A leucine in a loop of the small ribosomal subunit protein eS24, from a Thermoprotei archaeon, offers a hydrophobic foothold to an 84-residue helical minibinder. Every structure here is computed, and every binding outcome is judged from those models rather than measured.

Target sequence: MERPYQVDIKEDRVNKLLGRREVKLIIRHEFRGTPSRRDVKEILSKIFDIPPENIYIRRIETIYGSCISEVHAHLYFDKERGEALEPEYIKERDRRGEEK

Starting binder: GEEERAKSNKLLALLEELVDIFMEYEDMRHNFGGPEESKEFRKLKKKFLKKAKKILKFIKKIKNKKAKKFVMEIIDEMMSAVNQ

A model of the two together, with the target as the first chain:
């Protein structure tokens, strides 16, 4: 029996100037740990049909003592824009998440 | 190195702030139905121009040509809209 994440999109805004979609979502992860950045990228990739490499997780914040996490993410329309416009520390953090 | 990464991160943060200001400007312009300028609208326009000028000065220090190109294109688009 699988225990899928329950996802609720709280904000979804297209920023045409920056060439990205800006999303805030709530993930309920009862009986599971806080979702990894890789898990969140896969979720968003399926929802918005955007490659995971175009997705940058700005923040994952689990509410203290709960199974609820708030996620702030940027989903770029093309990879080149994300590589150019996202801060290096975000890209480094995402790399660590991919490696394990 | 690390100094260049710090400059690039700062540039990107400044750009995001500028875009937020511009989007507020555009929202205010649309909601007031035209070119009429309120005190609040003029204040927001000045805030945008001041920040844009700061970024245009700072960006000269940036060596990353691809990021520089994108940032300049985005700023030029906003400046064109504000100056019409």
């Amino acid at each position: 029996m699988e225990r899928p994440y329950q996802v609720d999109i709280k904000e979804d805004r297209v920023n045409k100037l920056l060439g990205r979609r800006e999303v805030k979502l709530i993930i309920r992860h009862e009986f599971r740990g806080t979702p990894s950045r890789r898990d969140v990228k896969e979720i968003l990739s399926k929802i918005f049909d955007i490659p995971p490499e175009n997705i940058y997780i700005r923040r994952i914040e689990t509410i203290y003592g709960s199974c609820i996490s708030e996620v702030h993410a940027h989903l770029y329309f093309d990879k080149e824009r994300g590589e150019a416009l996202e801060p290096e520390y975000i890209k480094e953090r995402d790399r660590r998440g991919e490696e394990k | 190195g690390e100094e260049e990464r710090a400059k690039s991160n700062k540039l990107l943060a400044l750009l995001e702030e500028l875009v937020d200001i511009f989007m507020e400007y555009e929202d205010m312009r649309h909601n007031f139905g035209g070119p009429e300028e309120s005190k609040e609208f003029r204040k927001l326009k000045k805030k945008f121009l001041k920040k844009a000028k700061k970024i245009l000065k700072f960006i000269k220090k940036i060596k990353n040509k691809k990021a520089k190109k994108f940032v300049m294109e985005i700023i030029d688009e906003m400046m064109s809209a504000v100056n019409q």

That leucine is the target's L17. Binder helices 1 and 3 meet it and its neighbor L18, as well as the target's helix-loop-helix stretch from E80 to E92. Each step modifies the best design so far and is compared with it, and all replacements are in the binder.

The first step is E16K/I74V. Binder E16, in helix 1, forms salt bridges with target R20 and R58, while I74, in helix 3, rests on target L17. One would expect this variant to bind far more weakly, and it is dropped. The model cannot place it reliably. A lysine facing arginines is a plausible cause, though the shorter valine may contribute.

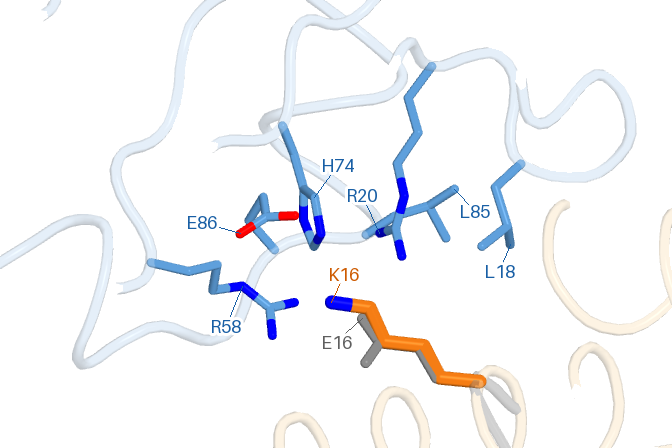
E16K laid onto the earlier design's pose near target R20, R58 and E86, with the old side chain gray, the new one orange and target residues blue. In every panel, a dashed line is a polar contact in that particular model; a bond that most other predictions lack is treated as absent in the text.

A67T replaces a helix 3 alanine that only grazes target A84. If it is introduced, predicted binding improves, so it is kept. The threonine hydrogen-bonds to the A84 backbone, and binder I74 gains contact with target L85. A small hydroxyl-bearing side chain seems well suited to reaching this main chain.

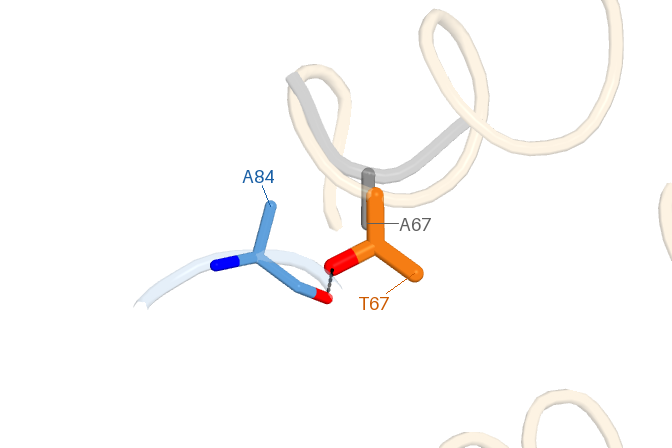
A67T beside target A84.

In L12I/F70Y, binder L12 of helix 1 starts against target L85, and F70 of helix 3 against E80, R81 and A84. The variant is predicted to gain affinity, and both replacements carry forward. I12 touches P87 as well as L85, while Y70 keeps R81 and A84 but leaves E80. The branched isoleucine may fit this nonpolar patch better, but the two contributions cannot be separated.

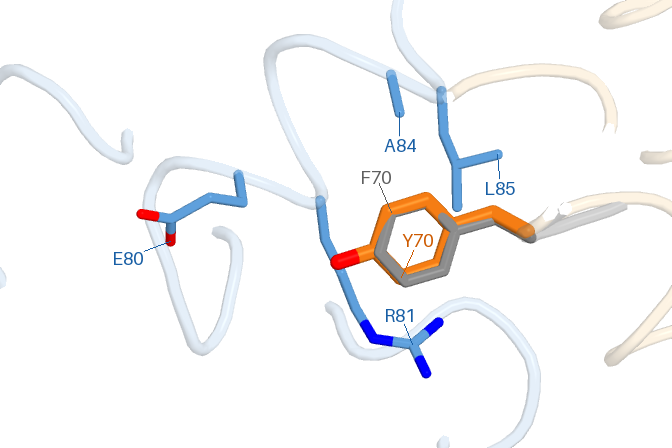
F70Y with target E80, R81, A84 and L85.

M23Q alters a helix 1 methionine lying against target N15. What it produces in the model is essentially unaltered binding, and M23 stays. The glutamine hardly reaches N15, which suggests that this contact matters little.

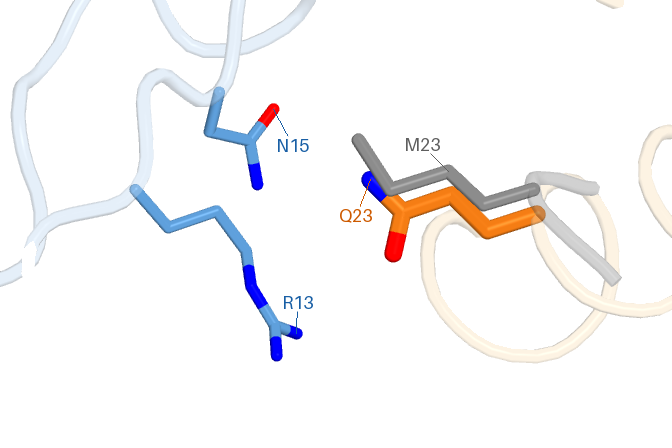
M23Q near target R13 and N15.

R5W replaces an arginine early in helix 1 that leans on target E88. I read the prediction as a non-event for binding, and R5 remains. Tryptophan covers both E88 and E92, but an aromatic ring probably has little to gain from these acidic side chains.

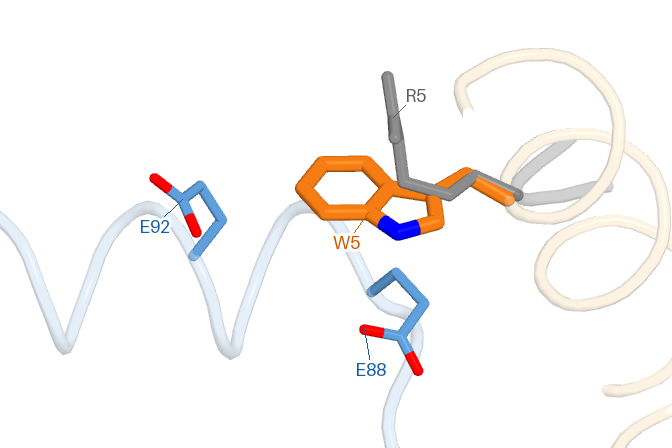
R5W with target E88 and E92.

M23W/I74L/E77R changes binder M23, against target N15; I74, against L17, L18 and L85; and helix 3 residue E77, against L17. One would expect much weaker binding, and the variant is discarded. W23 scarcely meets N15, L74 loses L18, and R77 leaves L17 and sits near the target's positive R81. Repulsion and poorer hydrophobic fit are both plausible, with neither isolated.

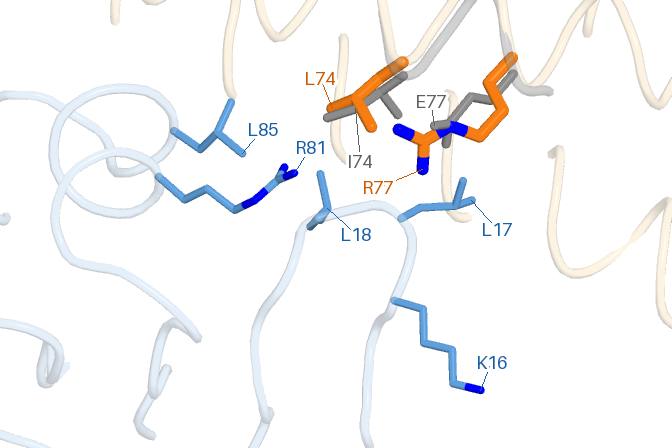
I74L and E77R among target L17, L18, R81 and L85.

N9D concerns a helix 1 asparagine that touches target P87 and hydrogen-bonds to the E88 backbone. With it introduced, the computed verdict is improvement, and D9 is adopted. Aspartate keeps those interactions, lies against E88 and adds a bond to the Y89 backbone. Binder E16 also no longer sits close to the like-charged target E86. E88 and Y89 begin a helix, where free backbone NH groups likely welcome a carboxylate.

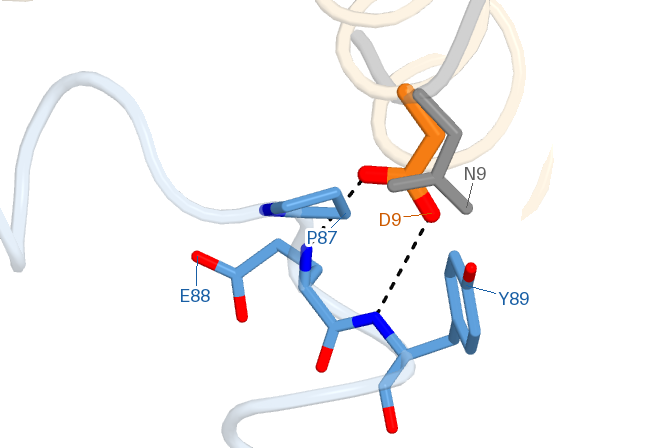
N9D at target P87, E88 and Y89.

E77Q removes the charge from the binder glutamate resting on target L17. The variant is predicted to keep about the affinity of the best design so far and is not retained. Glutamine touches L17 too, so the charge appears dispensable.

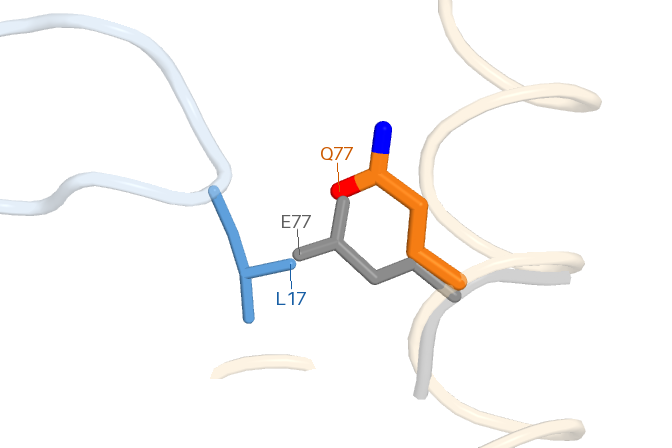
E77Q beside target L17.

T67D replaces the binder threonine bonded to the backbone of target A84. The result is far weaker modelled binding, so T67 stays. Aspartate makes no lasting contact. Although binder Y70 gains a hydrogen bond to target R81, D9 loses its hold on E88 and I12 loses P87. The threonine probably donates to a backbone carbonyl, which a carboxylate cannot do and would instead repel.

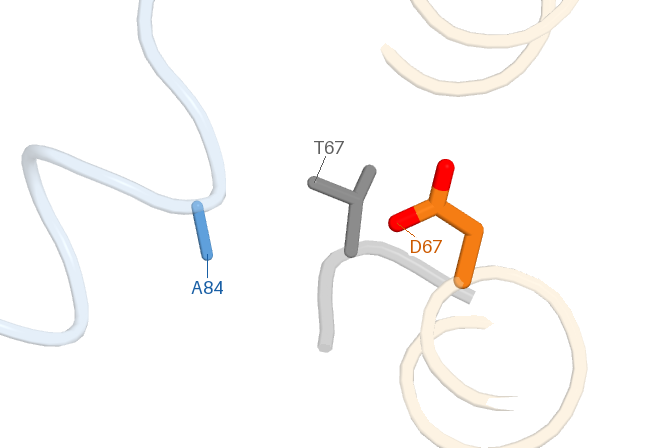
T67D beside target A84.

In S8Y/D20E/E37G, binder S8 in helix 1 and E37 in a loop have no stable target contact, while D20 in helix 1 forms a salt bridge with target R13. I take the prediction as a gain for binding, and all three carry forward. Y8 lies along target E86, P87 and E88, hydrogen-bonding to K91 and to the backbone of E83, A84 and E86. E20 keeps the R13 bridge but nears the like-charged target E22, and G37 makes no steady contact. The tyrosine's ring and hydroxyl offer the likeliest explanation, although it is never tested alone.

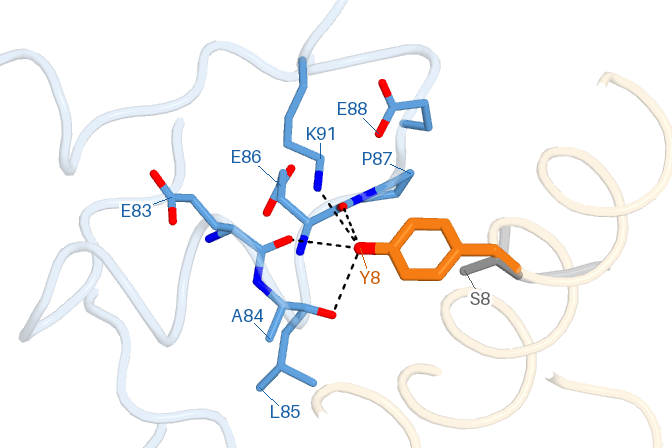
S8Y with target E83 through E88 and K91.

E77G removes the side chain that binder position 77 sets against target L17. One would expect the variant to bind about as tightly, and E77 is left in place. The L17 contact disappears, as does that of binder K66 with target A84, so neither seems essential.

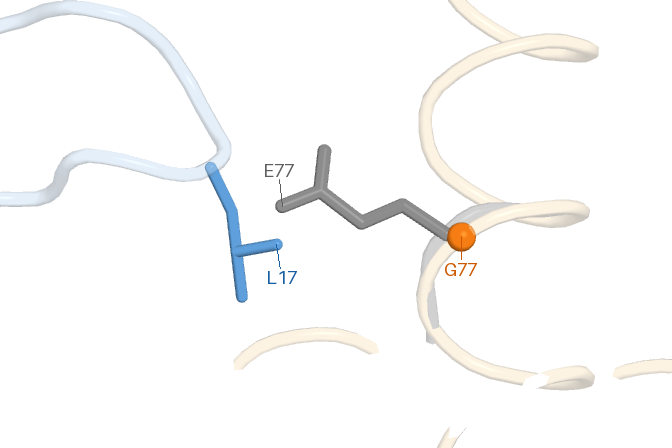
E77G near target L17.

F22Y adds a hydroxyl to a helix 1 ring that touches target L17. If it is introduced, the forecast is no real change, and F22 stays. Tyrosine keeps the contact, presumably through the ring the two residues share.

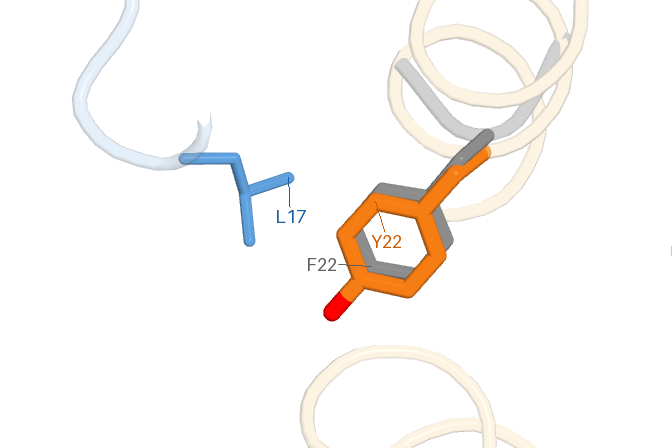
F22Y beside target L17.

D9Y replaces the binder aspartate that contacts target P87 and E88 and bonds to the backbone of E88 and Y89. The variant is predicted to lose a great deal of affinity and is set aside. Tyrosine lies against P87 and Y89, but the backbone bonds vanish. Bulk apparently cannot substitute for a compact acceptor like asparagine or aspartate.

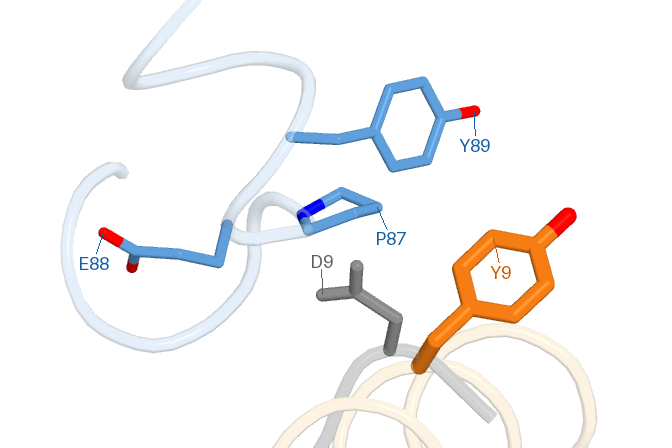
D9Y at target P87, E88 and Y89.

I12N/E16K/Y70L changes binder I12, against target L85 and P87; E16, paired with R20 and R58; and Y70, against R81 and A84. What it produces is much weaker predicted binding, and none of it is kept. N12 trades its nonpolar contacts for a hydrogen bond to R20, K16 loses the salt bridges, and L70 adds L85. Nearby, binder D9 pairs with target R58, while Y8 loses its backbone bonds to A84 and E86. Charge reversal at 16 is again a suspect, but so is the polar residue at 12.

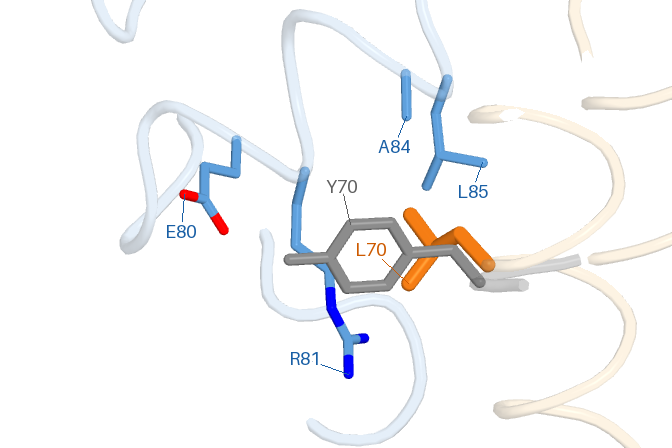
Y70L with target E80, R81, A84 and L85.

V19Y enlarges a helix 1 valine nestled against target L17 and L18. As I see it, the model shows a loss for binding, and V19 stays. Tyrosine touches N15 and L17 but gives up L18, while binder I74 picks up L18 and Y70 bonds to target E80. The ring may be too large to settle against both leucines.

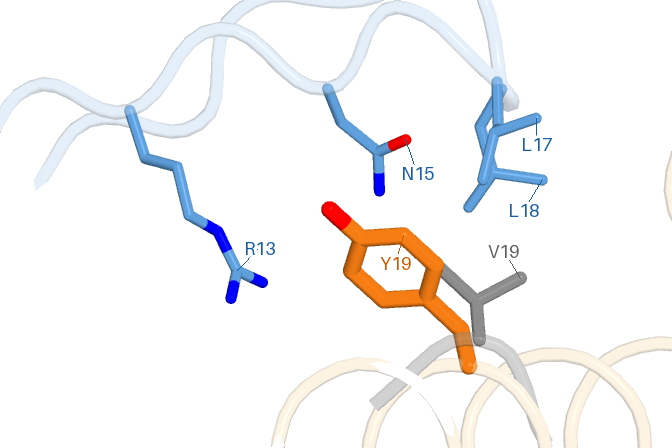
V19Y among target R13, N15, L17 and L18.

E77Q returns, now in the design carrying Y8, where binder E77 still touches target L17. One would expect about equally tight binding, and it is not adopted. Glutamine preserves the contact, again suggesting indifference to the negative charge.

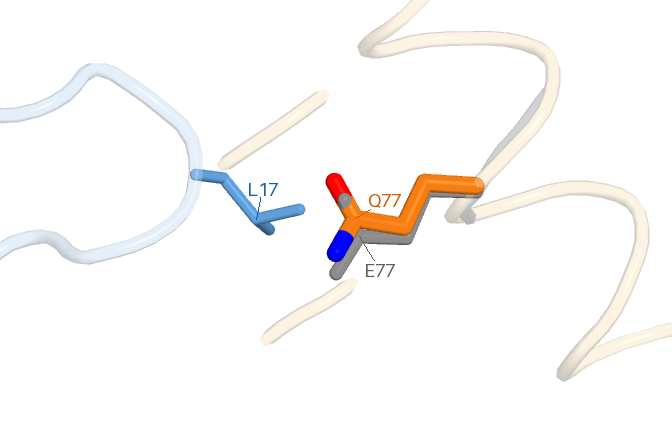
E77Q with target L17.

R5L/E77Q combines that replacement at the L17 contact with one at binder R5, which here touches target E88 and forms a salt bridge with E92. With both introduced, the predicted verdict is little change, and the best design so far stands. Q77 keeps L17, and L5 keeps E88 without the bridge, which therefore seems to add little.

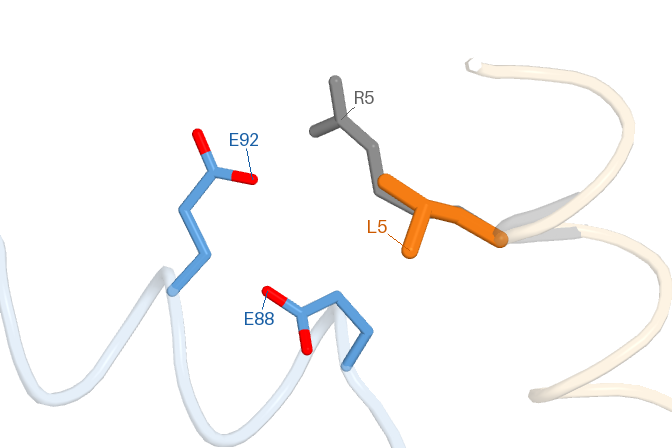
R5L near target E88 and E92.

The best design overall carries S8Y/N9D/L12I/D20E/E37G/A67T/F70Y. Its interface is modelled with confidence, and it is predicted to bind far better than the starting binder.

Final binder: GEEERAKYDKLIALLEELVEIFMEYEDMRHNFGGPEGSKEFRKLKKKFLKKAKKILKFIKKIKNKKTKKYVMEIIDEMMSAVNQ

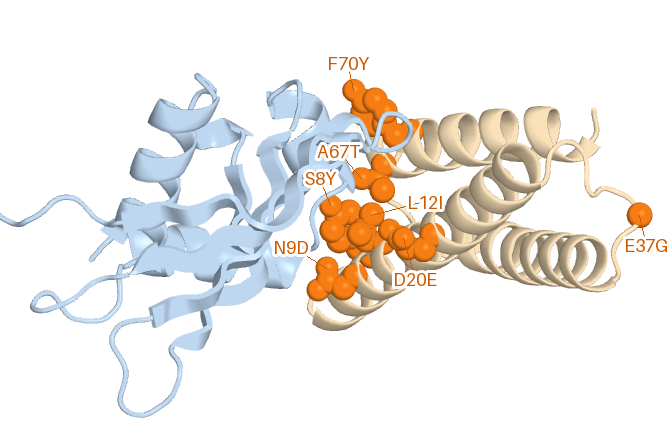
The final complex, with the target pale blue, the binder pale orange and the side chains that differ from the start as orange spheres.

The predictions favor a binder that engages the target's backbone from E83 to Y89. The clearest preferences are aspartate at binder position 9, for the start of the E88 helix, and threonine at 67, for A84. Tyrosine at 8, isoleucine at 12 and tyrosine at 70 line the same region, though their support comes from combined replacements. Around target L17 and L18, the models favor a compact valine at 19, with isoleucine retained at 74 and an aromatic ring at 22. Acidic residues at 16 and 20 complement target R20, R58 and R13. Positions 5, 23 and 77 tolerate some variation without predicted gain.

The predictions argue against tyrosine at 9 or 19 and aspartate at 67. Less certainly, since these appear only in combinations, they discourage a polar residue at 12 and positive charges at 16 or 77, where the binder faces the target's arginines.